Engineer: The binder covers a patch of mostly β-strand surface on a bacterial thioesterase domain-containing protein.

The target sequence is: MKKQLLEEHEESLMKNNRFRELLGIQIKEVVEGRAILELPFNENLLQSANMLHGGVLSILVDSVIGTAIRSVLNEKTIAITAEMNINYFRPAMKGTLRAEGKVLNKGNTIAVGTANIYEEDGKIVATGRATYVVKKMPV

The starting design, a 73-residue minibinder, is: GTEYIEDAIEALEFMKDNGFSPQTAFRILILAARNSEDEYADEVEDILEEALEEDYSFEELFEALKELLAEAQ

Co-folded model of the target and the binder:
């Protein structure tokens, strides 16, 4: 039940996001402190040499870590990206990418998470770490 | 409240222990302070800005924040 509520919440947040529609990012699983997203192949995201633009990988890292962090925030707080690092191991080619994110630390001031991005064959193409500022929404 | 200052110190400890540079850590905390409505957010931001300007080590910033915490209690 808690997993289903987290996934429904994330779907609601992403439903009116034109950027999500442009990229085709799909929510596959959200549990407390962990998330799985997928990015289906989209030829419009390729750069020269038929490789996925590295910036798209950065967006996927930010998205999956943010989703994982929101799963452990209370409903009156938001997370604002403050810093992100990504290491690219190999070019992402055709195929669906799988992003797996997890919370490394969650405090009242910052939250930090990590991500791995995999090709369909299970090989890792990128890793990331991101820091978010935790902000209370005015009531 | 004083809990806000304690939370900032805790975040700073985490970042120090996990390989963040002082420059990166201090800037993250400045962004956090700018997004906080806590009564101490402005003072914490001022301390952090001085820390960047004066090239504080982590230890120097810890001392400054602990001093603020002691004054606030």
């Amino acid at each position: 039940m808690k997993k289903q509520l987290l996934e429904e919440h994330e779907e609601s947040l992403m439903k009116n996001n034109r950027f999500r529609e442009l990229l085709g990012i799909q929510i596959k699983e959200v549990v407390e402190g962990r998330a799985i997203l997928e990015l289906p192949f989209n030829e419009n995201l390729l750069q020269s040499a038929n490789m996925l633009h590295g910036g798209v990988l950065s967006i996927l890292v930010d998205s999956v870590i943010g989703t994982a962090i929101r799963s452990v925030l209370n409903e009156k707080t938001i997370a604002i990206t403050a810093e992100m690092n990504i290491n690219y191991f190999r070019p992402a080619m055709k195929g669906t990418l799988r992003a797996e994110g997890k919370v490394l630390n969650k405090g009242n001031t910052i939250a930090v998470g990590t991500a791995n991005i995999y090709e369909e064959d299970g090989k890792i193409v990128a890793t990331g770490r991101a820091t978010y500022v935790v902000k209370k929404m005015p009531v | 409240g004083t809990e806000y200052i304690e939370d900032a110190i805790e975040a700073l400890e985490f970042m120090k222990d996990n390989g963040f540079s002082p420059q990166t850590a201090f800037r993250i905390l400045i962004l956090a302070a700018r997004n906080s409505e806590d009564e101490y957010a402005d003072e914490v931001e001022d301390i952090l800005e001085e820390a960047l300007e004066e090239d504080y080590s982590f230890e120097e910033l810890f001392e400054a924040l602990k001093e603020l915490l002691a004054e606030a209690q």

How do they meet?

Analyst: Every structure and binding effect here is computed, and none is measured. On binder helix 1, D7, A11, F14 and M15 cover the target's L104, N105, N108, T109, I110 and V112. The binder's loop residue F20 rests against target R129. On helix 2, I28, L31, A32 and N35 cover the target's I80, A82, T131, V133 and K135. Each variant is made from the running best, initially the starting design, and compared with it.

Engineer: Take I to N at position 28 with N to D at position 35. Is that an improvement or a regression in predicted binding?

Analyst: A large regression. Binder I28 lies against target A82 and T131, while N35 touches target I80 and hydrogen-bonds to K135. The variant has no reliable bound arrangement. Burying a polar amide in place of isoleucine is plausibly costly, but either replacement could be responsible.

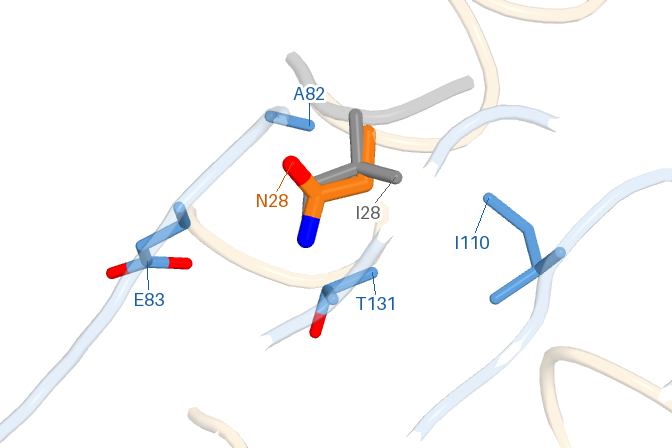
I to N at position 28 beside target A82, E83, I110 and T131, with the old side chain gray, the new one orange and target residues blue. Only one of the repeated predictions is pictured each time, with dashes for its possible hydrogen bonds; only those that persist from model to model count as bonds in the text.

Engineer: Sort I to Y at position 28 into one of three bins: stronger binder, weaker binder or no change.

Analyst: A much weaker binder, by prediction. The isoleucine fits against target A82 and T131, whereas the tyrosine variant cannot be placed with confidence. A long, rigid ring probably does not suit that space.

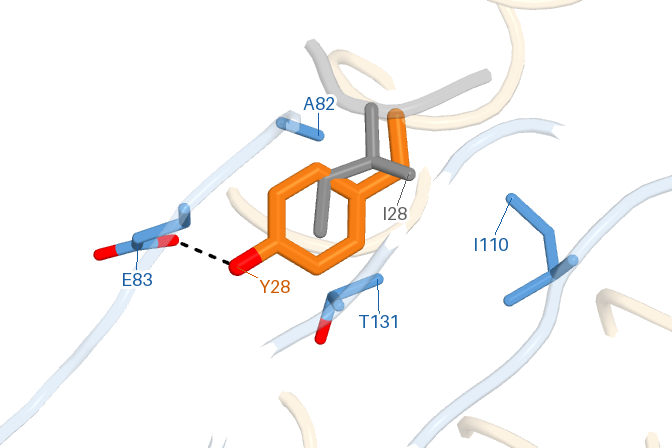
I to Y at position 28, with target A82, E83, I110 and T131.

Engineer: Is complex formation favoured or disfavoured by A to F at position 11?

Analyst: Strongly disfavoured in the prediction. Binder A11 sets its methyl group against target T109 and I110, and with phenylalanine no dependable complex emerges. Helix 1 seems to run too close to the target to admit a ring.

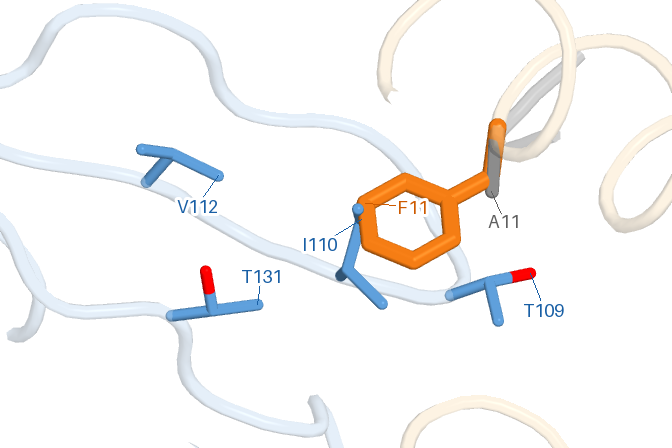
A to F at position 11, laid onto the earlier design's pose, with target T109, I110, V112 and T131.

Engineer: Is A to L at position 11 an improvement or a regression?

Analyst: A large predicted regression. The alanine's fit against target T109 and I110 again gives way to an uncertain placement. Leucine is hydrophobic and comfortable in helices, so size is the likely problem in both variants.

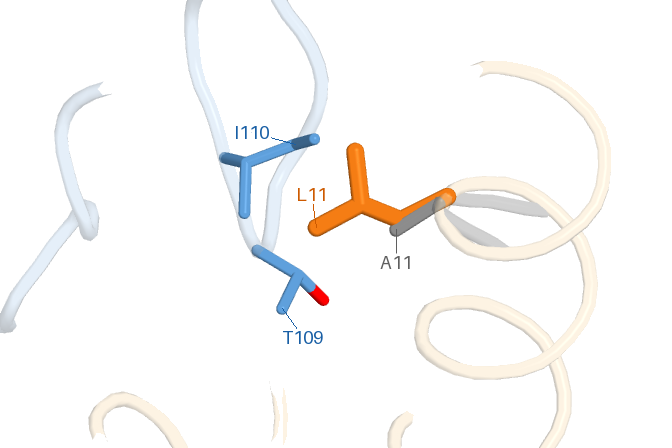
A to L at position 11, laid onto the earlier design's pose, with target T109 and I110.

Engineer: Which bin takes E to Q at position 37: stronger, weaker or no change?

Analyst: No change in predicted binding. This binder loop residue only grazes target P138, as either glutamate or glutamine, so its charge appears to matter little. The starting design remains the running best.

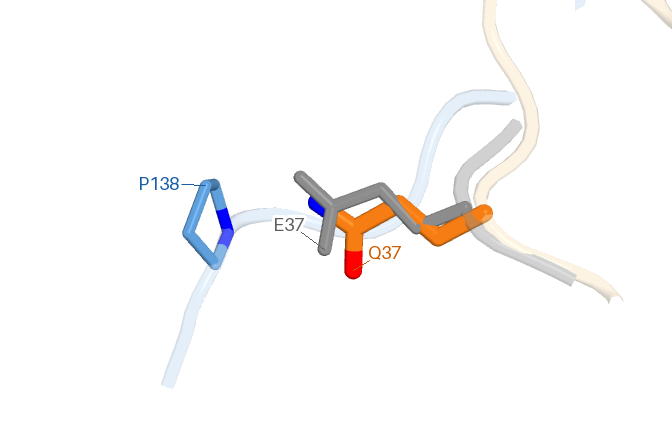
E to Q at position 37, with target P138.

Engineer: Does D to N at position 7, together with D to A at position 46, favour or disfavour the complex?

Analyst: The pair is computed to disfavour it. Binder D7 hydrogen-bonds to target N108, while N7 keeps the contact without the bond. Position 46, on helix 3, has no lasting target contact either way. The lost bond or charge at position 7 may explain the decline, but its effect is not isolated.

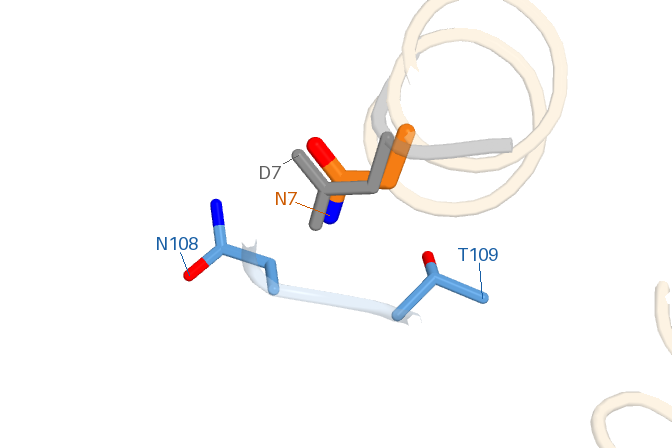
D to N at position 7, with target N108 and T109.

Engineer: Is D to N at position 17 an improvement or a regression over the running best?

Analyst: A predicted improvement, and N17 is carried forward. This helix 1 position makes no consistent contact with the target before or after. The replacement removes a negative charge, but the contacts do not explain the gain.

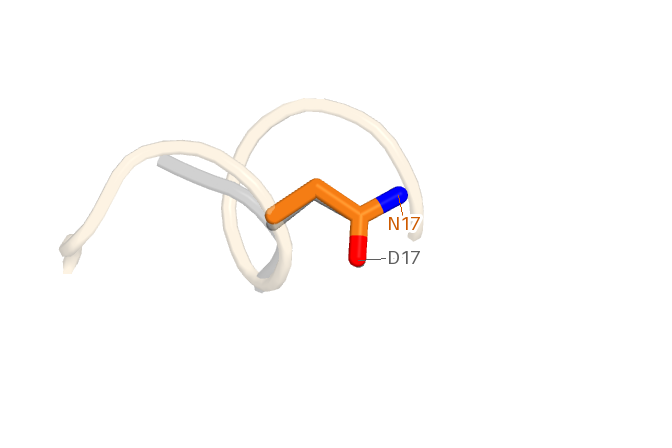
D to N at position 17, with no target residue close enough to be drawn.

Engineer: How would you sort F to L at position 14 with A to V at position 32: stronger, weaker or unchanged?

Analyst: Much weaker, as modelled. Binder F14 spreads across target L104, N105 and V112, and A32 meets target V133. The variant finds no convincing position on the target. Leucine may cover too little, branched valine may crowd its neighbour, or both.

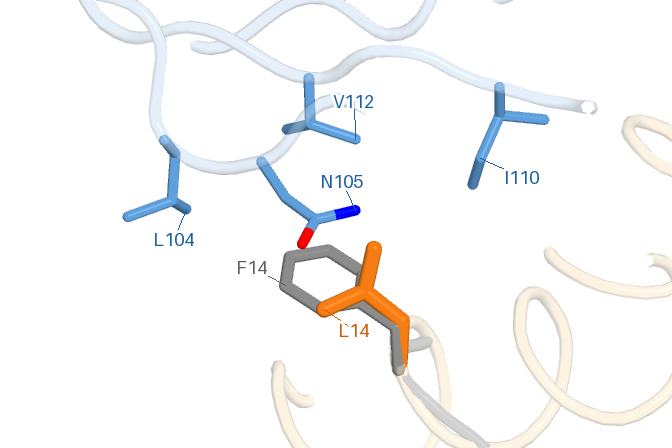
F to L at position 14, laid onto the earlier design's pose, with target L104, N105, I110 and V112.

Engineer: Is the complex favoured or disfavoured by F to I at position 14 with M to E at position 15?

Analyst: Heavily disfavoured, according to the prediction. The binder gives up the ring over target L104, N105 and V112, and the methionine against target I110 becomes a charged residue. No trustworthy arrangement results. Both replacements plausibly erode hydrophobic contact, and their shares cannot be separated.

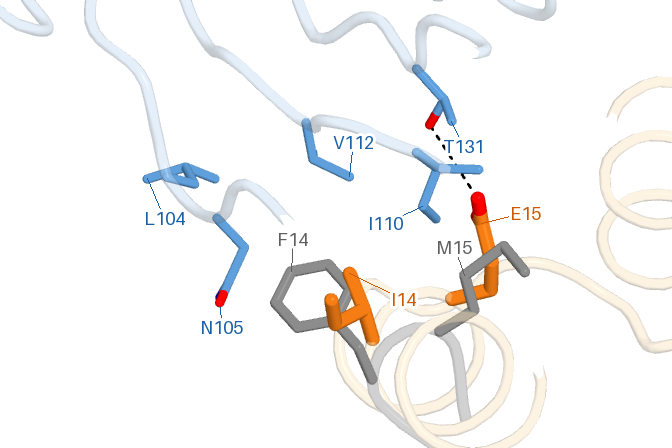
F to I at position 14 and M to E at position 15, with target L104, N105, I110, V112 and T131.

Engineer: And F to V at position 20, improvement or regression?

Analyst: A large regression in computed binding. Binder F20 leans on target R129, and with valine the binder's placement becomes uncertain. An aromatic ring offers arginine a broad face, which a short, branched side chain probably cannot match.

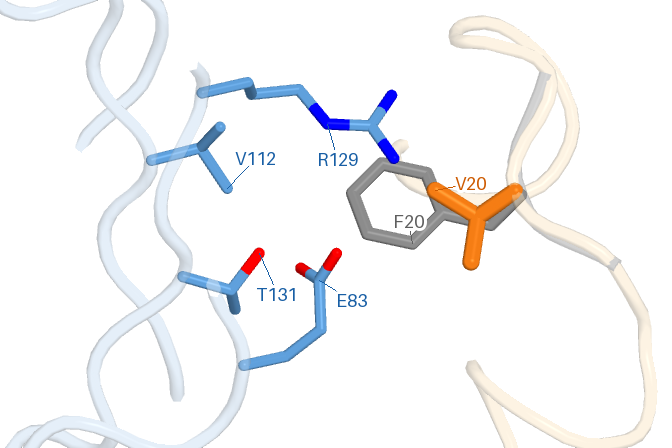
F to V at position 20, laid onto the earlier design's pose, with target E83, V112, R129 and T131.

Engineer: Does D to R at position 7 give a stronger binder, a weaker one or no change?

Analyst: A far weaker one is predicted. In the running best, binder D7 touches target N108, though without the earlier hydrogen bond. Arginine leaves no well-defined complex. Together with the asparagine variant, this suggests that a short, acidic side chain suits this target loop.

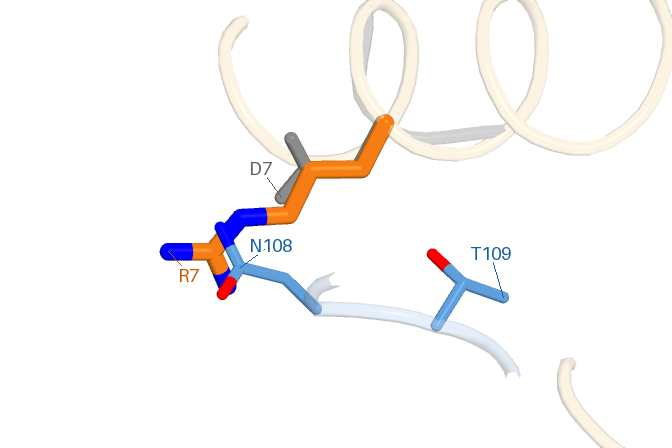
D to R at position 7, laid onto the earlier design's pose, with target N108 and T109.

Engineer: Is complex formation favoured or disfavoured by F to W at position 14 with L to M at position 31?

Analyst: Favoured in the prediction, and both join N17 in the running best. Binder W14 keeps the contacts with target L104, N105 and V112 and adds a hydrogen bond to N105. Tryptophan has a ring NH to donate, which phenylalanine lacks. The flexible M31 keeps leucine's contacts with target A82 and V133 and also reaches I80. Either replacement, or both, could supply the gain.

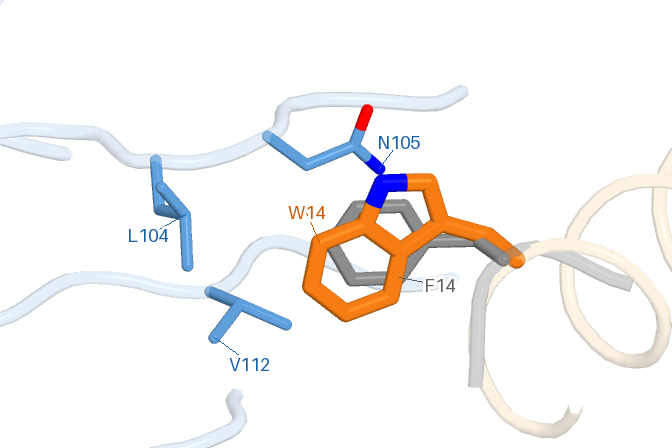
F to W at position 14, with target L104, N105 and V112.

Engineer: Is A to D at position 32 an improvement or a regression?

Analyst: A large regression, as computed. Binder D32 still meets target V133, and it adds contact with T109 plus a salt bridge and a backbone hydrogen bond to K135. However, binder N35 loses its hydrogen bond to K135, and M31 trades target V133 for T81. The new contacts probably fail to repay the cost of disturbing neighbours and partly burying a charge.

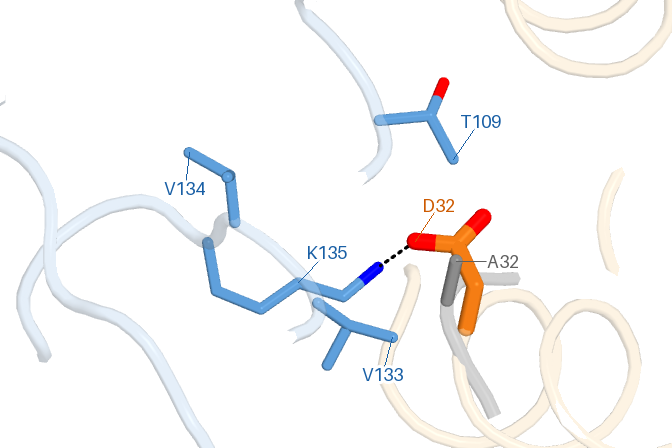
A to D at position 32, with target T109, V133, V134 and K135.

Engineer: Sort A to G at position 8 with A to W at position 32: stronger, weaker or no change.

Analyst: Expected to be much weaker. Binder position 8 only brushes target T109 either way. W32 keeps the contact with target V133 and adds T109, but binder A11 loses target I110 and W14 loses target L104. The bulky ring may lever helix 1 away, and glycine may loosen that helix, so neither can take the blame alone.

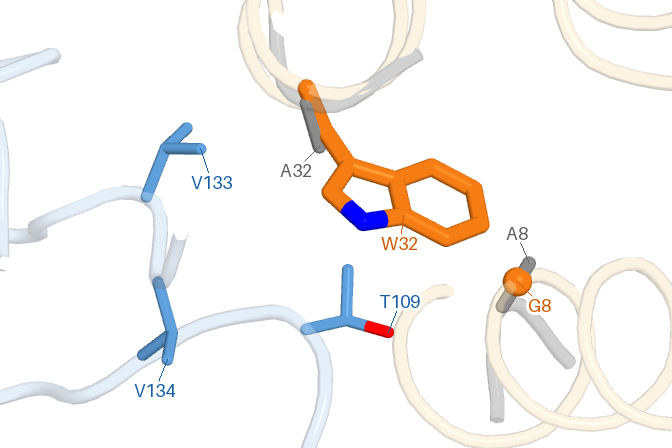
A to W at position 32 and A to G at position 8, with target T109, V133 and V134.

Engineer: Does I to T at position 28 favour or disfavour the complex?

Analyst: It is predicted to disfavour it sharply. Binder I28 now touches target A82, E83 and T131, and the threonine variant has no credible placement. Threonine is branched like isoleucine but smaller and polar, so branching alone appears insufficient.

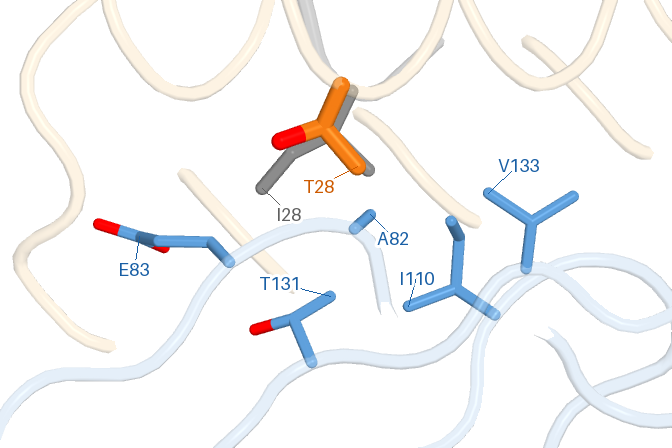
I to T at position 28, with target A82, E83, I110, T131 and V133.

Engineer: Is F to Y at position 20 an improvement or a regression?

Analyst: An improvement in predicted binding, and Y20 is carried forward. The ring stays against target R129 and now also touches and hydrogen-bonds to T131. Tyrosine keeps the aromatic face that valine lacks, and its hydroxyl likely accounts for the gain.

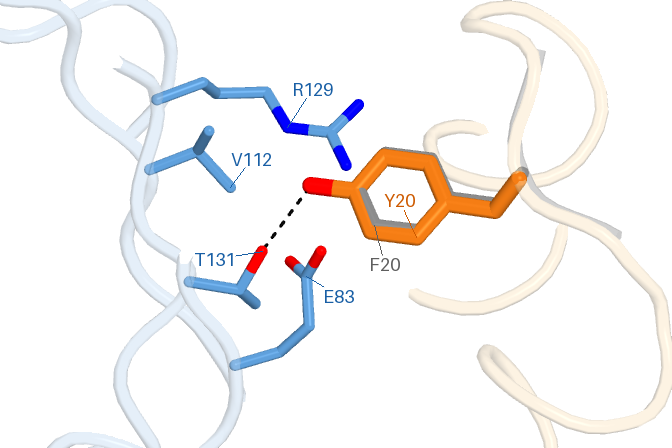
F to Y at position 20, with target E83, V112, R129 and T131.

Engineer: Which design is best overall?

Analyst: The one combining F to W at position 14, D to N at position 17, F to Y at position 20 and L to M at position 31. It is predicted to bind far better than the start, with a confidently modelled interface.

Its sequence is: GTEYIEDAIEALEWMKNNGYSPQTAFRILIMAARNSEDEYADEVEDILEEALEEDYSFEELFEALKELLAEAQ

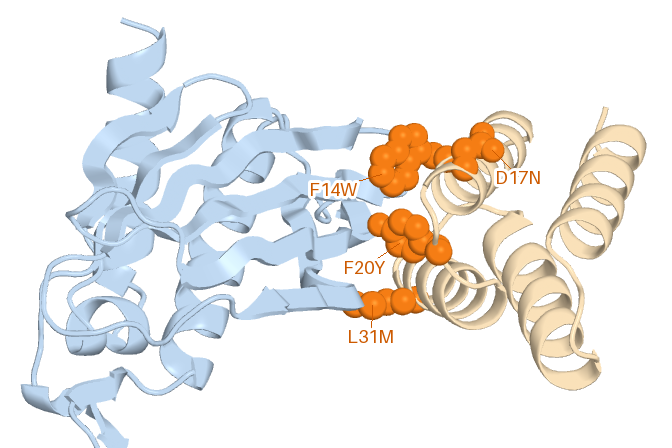
The whole final complex, with the target pale blue, the binder pale orange and the side chains that differ from the start as orange spheres.

Engineer: What does this target want from a binder?

Analyst: The predictions favour a close hydrophobic fit, supported by hydrogen bonds. On helix 2, that means a medium-sized nonpolar residue, I28, over target A82 and T131, with M31 spanning target I80, A82 and V133. They favour aromatic rings that can also hydrogen-bond: Y20 at target R129 and T131, and W14 at target N105 and V112, although the gain with W14 is inseparable from M31.

Alanine appears best suited to position 11, against target T109 and I110, and position 32, against target V133. The short, acidic D7 suits the target loop at N108 and T109. Binder M15 on target I110 and N35 on target K135 persist, though neither is varied alone, and N17 helps without an evident contact.

The predictions argue against bulk at position 11, bulk or negative charge at 32, polar residues or tyrosine at 28, arginine at 7, and losing the ring at 20 and probably at 14. They also caution against adding contacts at the expense of those that neighbouring residues already make.